Client: The target is a KTSC domain-containing protein from Flavobacteriales, with this sequence: MNKEKFISKIQSGQACHYIYDENEQNENTGIVKVWLYNDEIILTWEECPKGLQYDESSYSKDEVHNFSSFEELDNFFNDNSIFYINFKS

The starting binder is this nanobody, numbered sequentially along the chain: QVQLVESGGGLVQPGRSLRLSCAASGYTLSLHITAWYRQAPGKQRELVASIPDRRYPKYADSVKGRFTISRDNGKNTVYLQMNSLKPEDTAVYYCNVNGNEYWGQGTQVTVSS

Predicted starting complex, target first:
Amino acid sequence: MNKEKFISKIQSGQACHYIYDENEQNENTGIVKVWLYNDEIILTWEECPKGLQYDESSYSKDEVHNFSSFEELDNFFNDNSIFYINFKS
Amino acid sequence: QVQLVESGGGLVQPGRSLRLSCAASGYTLSLHITAWYRQAPGKQRELVASIPDRRYPKYADSVKGRFTISRDNGKNTVYLQMNSLKPEDTAVYYCNVNGNEYWGQGTQVTVSS
Repeated sequence: MNKEKFISKIQSGQACHYIYDENEQNENTGIVKVWLYNDEIILTWEECPKGLQYDESSYSKDEVHNFSSFEELDNFFNDNSIFYINFKS
Repeated sequence: QVQLVESGGGLVQPGRSLRLSCAASGYTLSLHITAWYRQAPGKQRELVASIPDRRYPKYADSVKGRFTISRDNGKNTVYLQMNSLKPEDTAVYYCNVNGNEYWGQGTQVTVSS
């Protein structure tokens, strides 16, 4: 979705997610999830080897990030090459 | 192929409890957003509860304090514990993964004296 639609979805209390089930060249799958909780923007980023999603001990990423503004979130997206177009709600 | 199977619905009296289950196959719920929706006859489908992460369950105002969503990663199953049921909770309850991507067939909950 575009950035404006993404922000609107989050402000309405919906979660947005980006799932990357990468091609055969990548052995990992992951998800970035974003939502509002108690007036903070919560981002979780989980990544694991394909087929091991049920096993949290296998995760190569298991991160929680909190932001107080969409500007801070936007900076995080830019720093990590995360794009609004890849998100669904 | 992804399949979601809801179960645990039924006919109960007001004030009673039910526990709904959503079992997934071909899809691992632990990484994904799972939600319960409900649809009463003649009404639009509405969000009841969601669990975008095990640490952050979310609820519609109409069910807060009565319903609890939880996930069991070992069983690849999401639950909805429904306490203090009211006639207004009568609906078909649907499990959903990642918004509109995957839906179950639904389980009927009827709360009637």

Consultant: All structures and binding effects here are computed predictions, not experimental findings.

Client: What would you expect if Gly99Val were applied to the binder?

Consultant: Expect roughly unchanged binding. Neither the starting design nor this CDR3 mutant settles into a reliable modelled position on the target, so there are no contacts to compare. Gly99 stays.

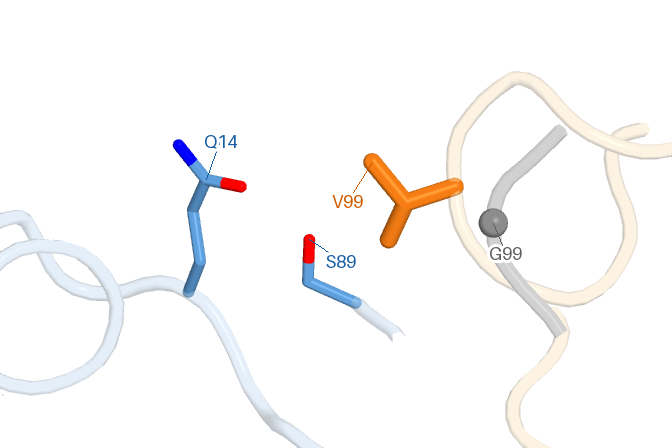
Gly99Val near target Gln14 and Ser89, with the old side chain gray, the new one orange and target residues blue. Only one of the repeated predictions is pictured each time, with dashes for its possible hydrogen bonds; a bond that most other predictions lack is treated as absent in the text.

Client: Is the binder improved by Pro52Ala?

Consultant: It appears so, with a large predicted gain. A defined complex emerges, in which Ala52 in CDR2 rests against target Trp35 and hydrogen-bonds through the backbone to target Lys33. Removing proline's ring may let the loop fit these strand residues. This becomes the best design so far.

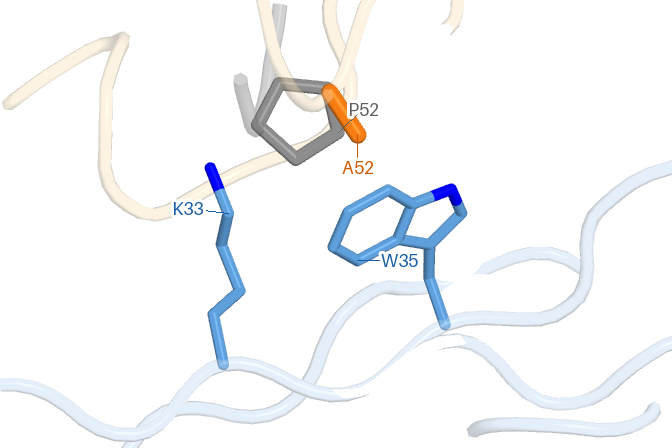
Pro52Ala with target Lys33 and Trp35.

Client: Say what His32Asn does to the interaction.

Consultant: It is predicted to loosen it greatly. His32 in CDR1 only grazes target Ala15, His17, Lys33 and Ser89, yet with asparagine the binder has no dependable placement. Such light contacts do not explain the loss. His32 stays.

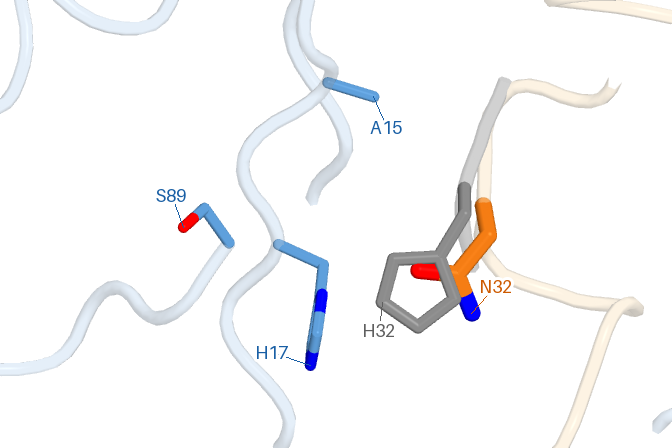
His32Asn, overlaid on the earlier pose, with target Ala15, His17 and Ser89.

Client: How is the favourability of binding affected by Ser30Gly + Asp53Gly?

Consultant: It goes down sharply in the prediction, and no clear complex remains. Ser30 in CDR1 has a backbone hydrogen bond to target Lys33, while Asp53 in CDR2 lies against target Trp35, near the similarly charged Glu46. Two glycines may make the loops too flexible, but their effects cannot be separated. Neither is kept.

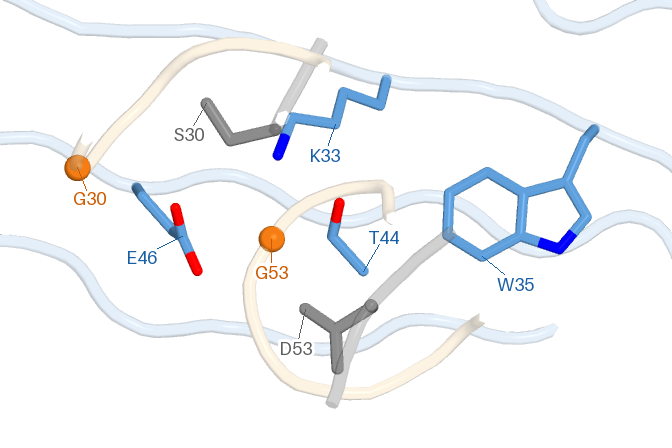
Ser30Gly + Asp53Gly with target Lys33, Trp35, Thr44 and Glu46.

Client: Describe how the Ala52Pro + Tyr56Val mutant binds compared with the best design so far.

Consultant: It is predicted to bind far more weakly, with no settled position. Tyr56 in CDR2 spans target Trp35, Tyr37, Ile42 and Val64, a hydrophobic patch that valine is probably too short to cover. Proline also returns at position 52, so either substitution could be responsible. Both are dropped.

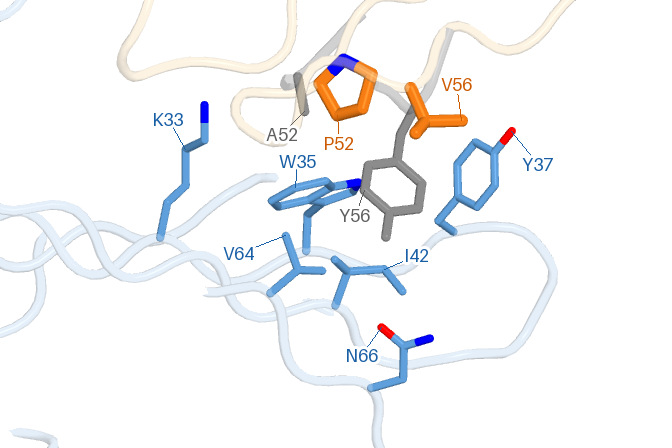
Ala52Pro + Tyr56Val, overlaid on the earlier pose, with target Lys33, Trp35, Tyr37, Ile42 and Val64.

Client: What would you expect from Ser30Phe + Leu31Tyr?

Consultant: Expect stronger binding, probably. In CDR1, Phe30 keeps serine's backbone hydrogen bond to target Lys33 and adds packing against target Ile31 and Tyr54. Tyr31 covers target His17, Ile19 and Ile31, as leucine does. The rings plausibly bury more nonpolar surface, though the credit belongs to the pair. Both join the best design so far.

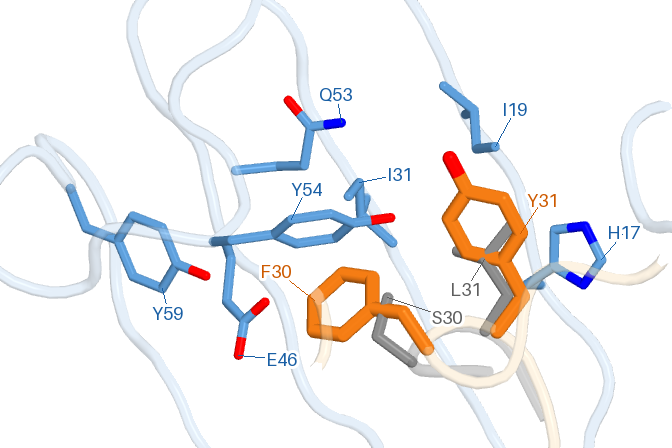
Ser30Phe + Leu31Tyr with target His17, Ile19, Ile31 and Tyr54.

Client: Does His32Ala improve the binder?

Consultant: It appears not; predicted binding worsens greatly, and the placement becomes uncertain. His32 merely brushes target Ala15, His17 and Ser89. Since asparagine also fares badly, histidine may support the shape of CDR1, something its target contacts would not show. It stays.

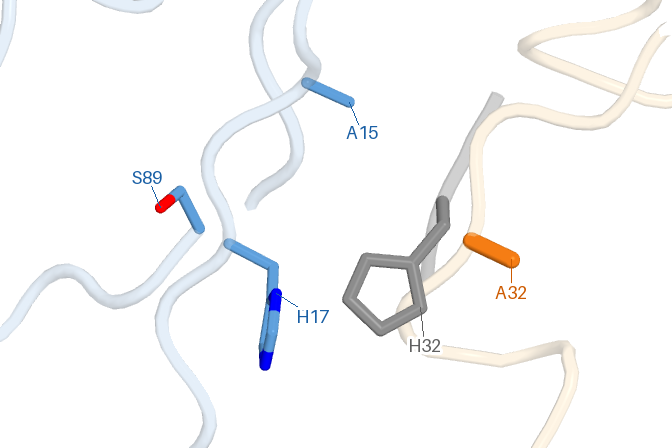
His32Ala, overlaid on the earlier pose, with target Ala15, His17 and Ser89.

Client: Say what Ala52Pro alone does to the interaction.

Consultant: It loosens it greatly, according to the model. Proline keeps alanine's contacts with target Lys33 and Trp35, but the binder shifts. Its Phe30 loses target Tyr54 and the hydrogen bond to Lys33, meeting target Gly30, Glu46 and Cys48 instead, while its Tyr31 leaves target His17. Proline seems to compromise how the two loops sit together, so Ala52 stays.

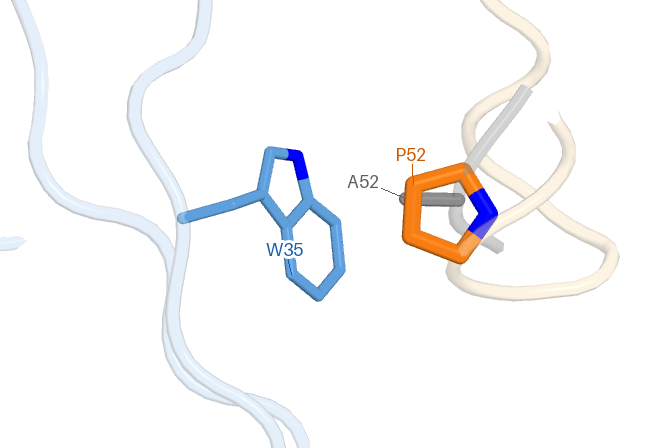
Ala52Pro with target Trp35.

Client: How does Tyr56Ser affect the favourability of binding?

Consultant: The predicted favourability falls steeply, and no reliable complex forms. Small, polar serine presumably cannot replace the ring lying across target Trp35, Tyr37, Ile42 and Val64. This time the loss traces to position 56 alone, and tyrosine is retained.

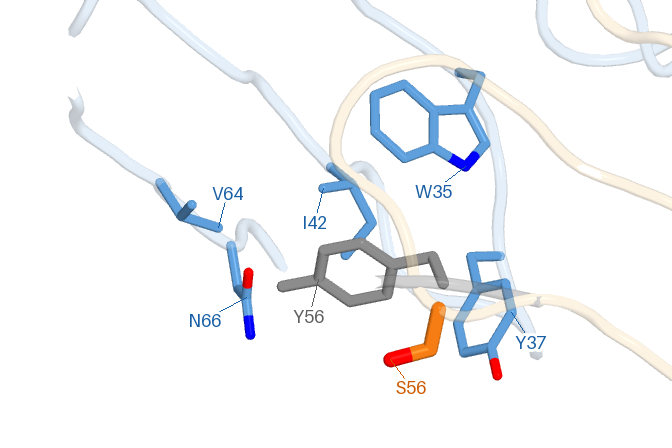
Tyr56Ser, overlaid on the earlier pose, with target Trp35, Tyr37, Ile42 and Val64.

Client: How does the Pro57Ile mutant compare with the best design so far?

Consultant: It is predicted to bind more tightly. Pro57 in CDR2 has a backbone hydrogen bond to target Tyr37, whereas isoleucine hardly reaches that residue. Binder Ala52 also loses its hydrogen bond to target Lys33, but binder Arg54 gains a salt bridge to target Glu46. The benefit may be indirect, with a freer loop pairing its charges better. This is now the best design so far.

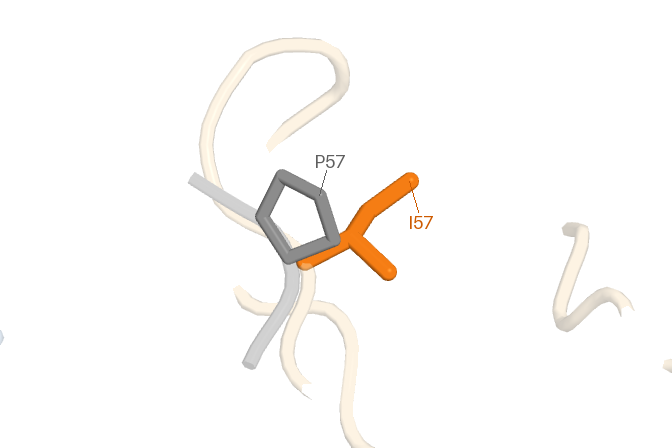
Pro57Ile, with no target residue close enough to draw.

Client: What would you expect with Ile33Pro?

Consultant: Expect weaker binding, likely. Ile33 in CDR1 touches target Ala15 and Trp35, while proline reaches only Ala15. Binder Phe30 loses its hydrogen bond to target Lys33. Binder Asp53 gains a salt bridge to Lys33, binder Lys58 hydrogen-bonds to target Asn38, and framework Arg71 moves away from the like charge of Lys33. These gains apparently fall short, and Ile33 stays.

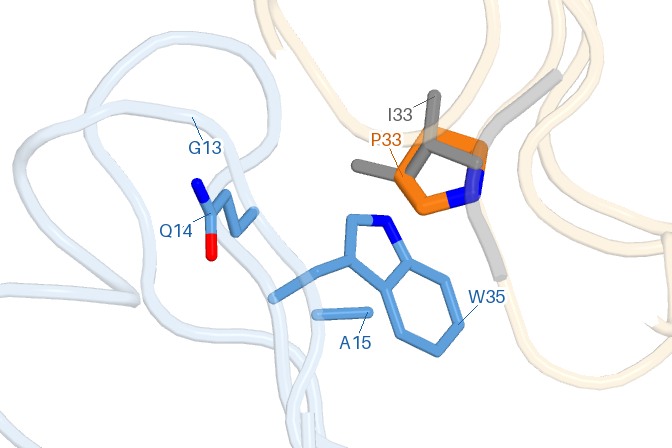
Ile33Pro with target Ala15 and Trp35.

Client: Is the binder improved by Ile33Pro + Thr34Ser?

Consultant: It appears not; predicted binding worsens. Pro33 again misses target Trp35, and binder Phe30 again loses its bond to target Lys33. Neither threonine nor serine at CDR1 position 34 has a lasting target contact. New contacts from binder Phe30, His32 and Lys58 to target Gln53, Ser89 and Asn38, respectively, do not seem to compensate. Neither substitution is kept.

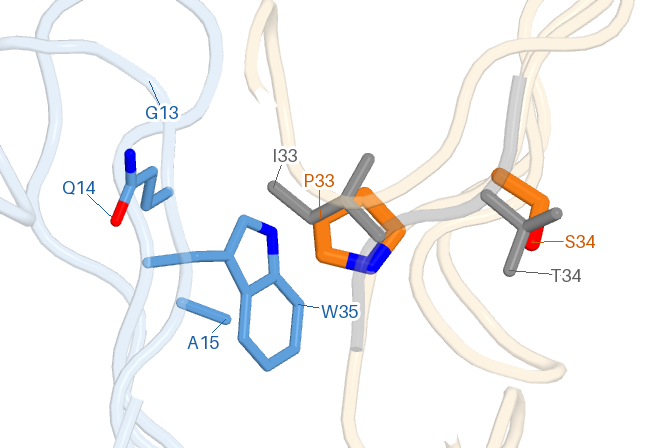
Ile33Pro + Thr34Ser with target Ala15 and Trp35.

Client: Say what Ile33Phe does to the interaction.

Consultant: It is predicted to loosen it greatly. Despite its size, phenylalanine loses target Trp35 and only skims target Gly13 and Ala15, while binder Lys58 comes off target Tyr37. Taken with proline, this suggests that the site needs isoleucine's shape as well as its hydrophobicity. Ile33 remains.

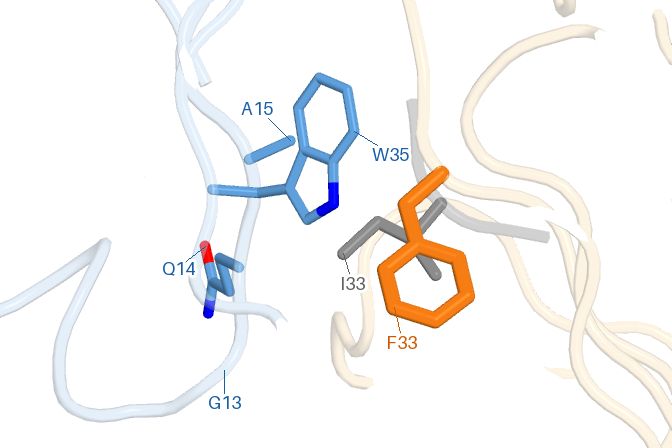
Ile33Phe with target Gly13, Ala15 and Trp35.

Client: What happens to the favourability of binding with Tyr31Phe + Ala52Phe?

Consultant: It goes down in the prediction. Phe31 keeps tyrosine's contacts with target His17, Ile19 and Ile31, and Phe52 adds target Ala15 and Lys33 to alanine's contact with Trp35. However, binder Phe30 loses its bond to target Lys33, and binder Arg54 its salt bridge to target Glu46. Bulk at position 52 may displace the loops, though the missing hydroxyl at 31 could also matter. Both are dropped.

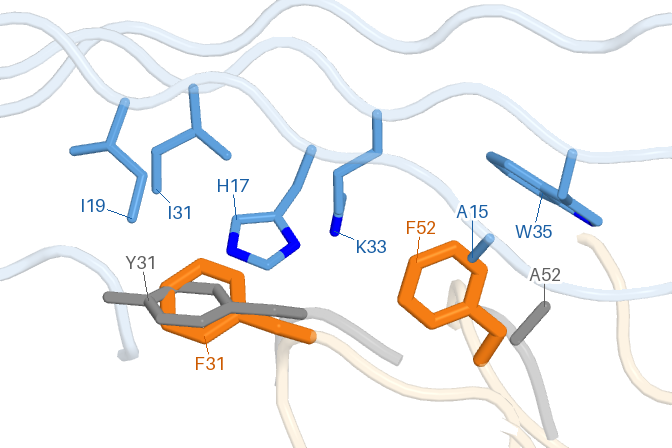
Tyr31Phe + Ala52Phe with target Ala15, His17, Ile19, Ile31, Lys33 and Trp35.

Client: Describe how the Arg55Gly mutant binds relative to the best design so far.

Consultant: It is predicted to bind far more weakly, without a dependable position. Arg55 in CDR2 forms salt bridges with target Glu46 and Asp62 and lies against target Val64. Glycine offers neither the charge nor the reach, which probably removes an anchor. Arg55 stays.

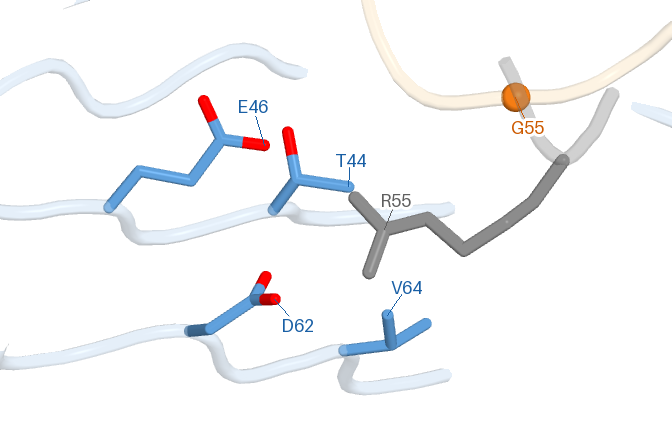
Arg55Gly, overlaid on the earlier pose, with target Glu46, Asp62 and Val64.

Client: What would you expect from Thr34Asn?

Consultant: Expect roughly unchanged binding. Neither residue makes a steady target contact, and although binder Phe30 slips off target Ile31, the prediction hardly changes. Thr34 is kept.

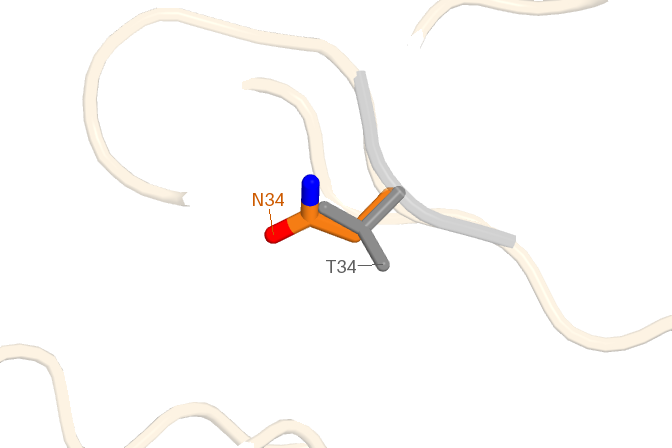
Thr34Asn, with no target residue near enough to show.

Client: Which design is best overall?

Consultant: The one carrying Ser30Phe + Leu31Tyr + Pro52Ala + Pro57Ile. It has a confidently modelled interface and far better predicted binding than the start.

Its sequence is: QVQLVESGGGLVQPGRSLRLSCAASGYTLFYHITAWYRQAPGKQRELVASIADRRYIKYADSVKGRFTISRDNGKNTVYLQMNSLKPEDTAVYYCNVNGNEYWGQGTQVTVSS

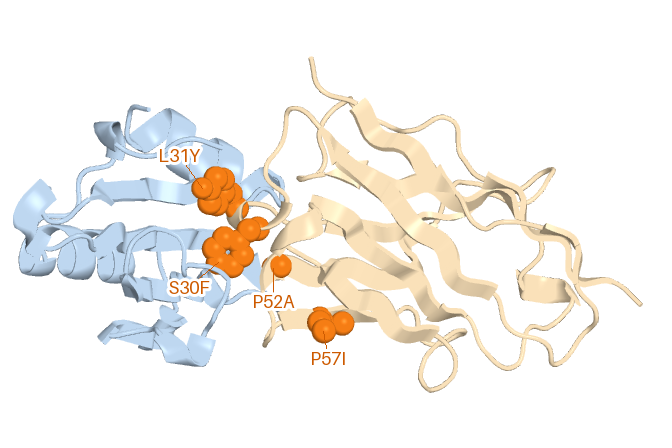
The whole final complex, target pale blue and binder pale orange, with side chains that differ from the start as orange spheres.

Client: What does this target want from a binder?

Consultant: The predictions favor covering its strands with hydrophobic side chains and meeting its acidic residues with positive ones. Around target Trp35, that means binder Ile33, a small Ala52 and a large aromatic Tyr56, which also reaches target Tyr37, Ile42 and Val64. Binder Phe30 and Tyr31 are favored as a pair over target His17, Ile19, Ile31 and Tyr54.

Binder Arg55 pairs with target Glu46 and Asp62. Binder Arg54 meets both of these and target Glu56, although its importance is not tested separately. His32 is worth keeping despite its light contacts, and isoleucine is preferred to proline at binder position 57.

The predictions argue against proline at binder positions 33 and 52, phenylalanine at 33, and smaller replacements at 32, 55 or 56. Extra contacts in one place can come with a poorer fit elsewhere, so each substitution needs judging across both CDR1 and CDR2.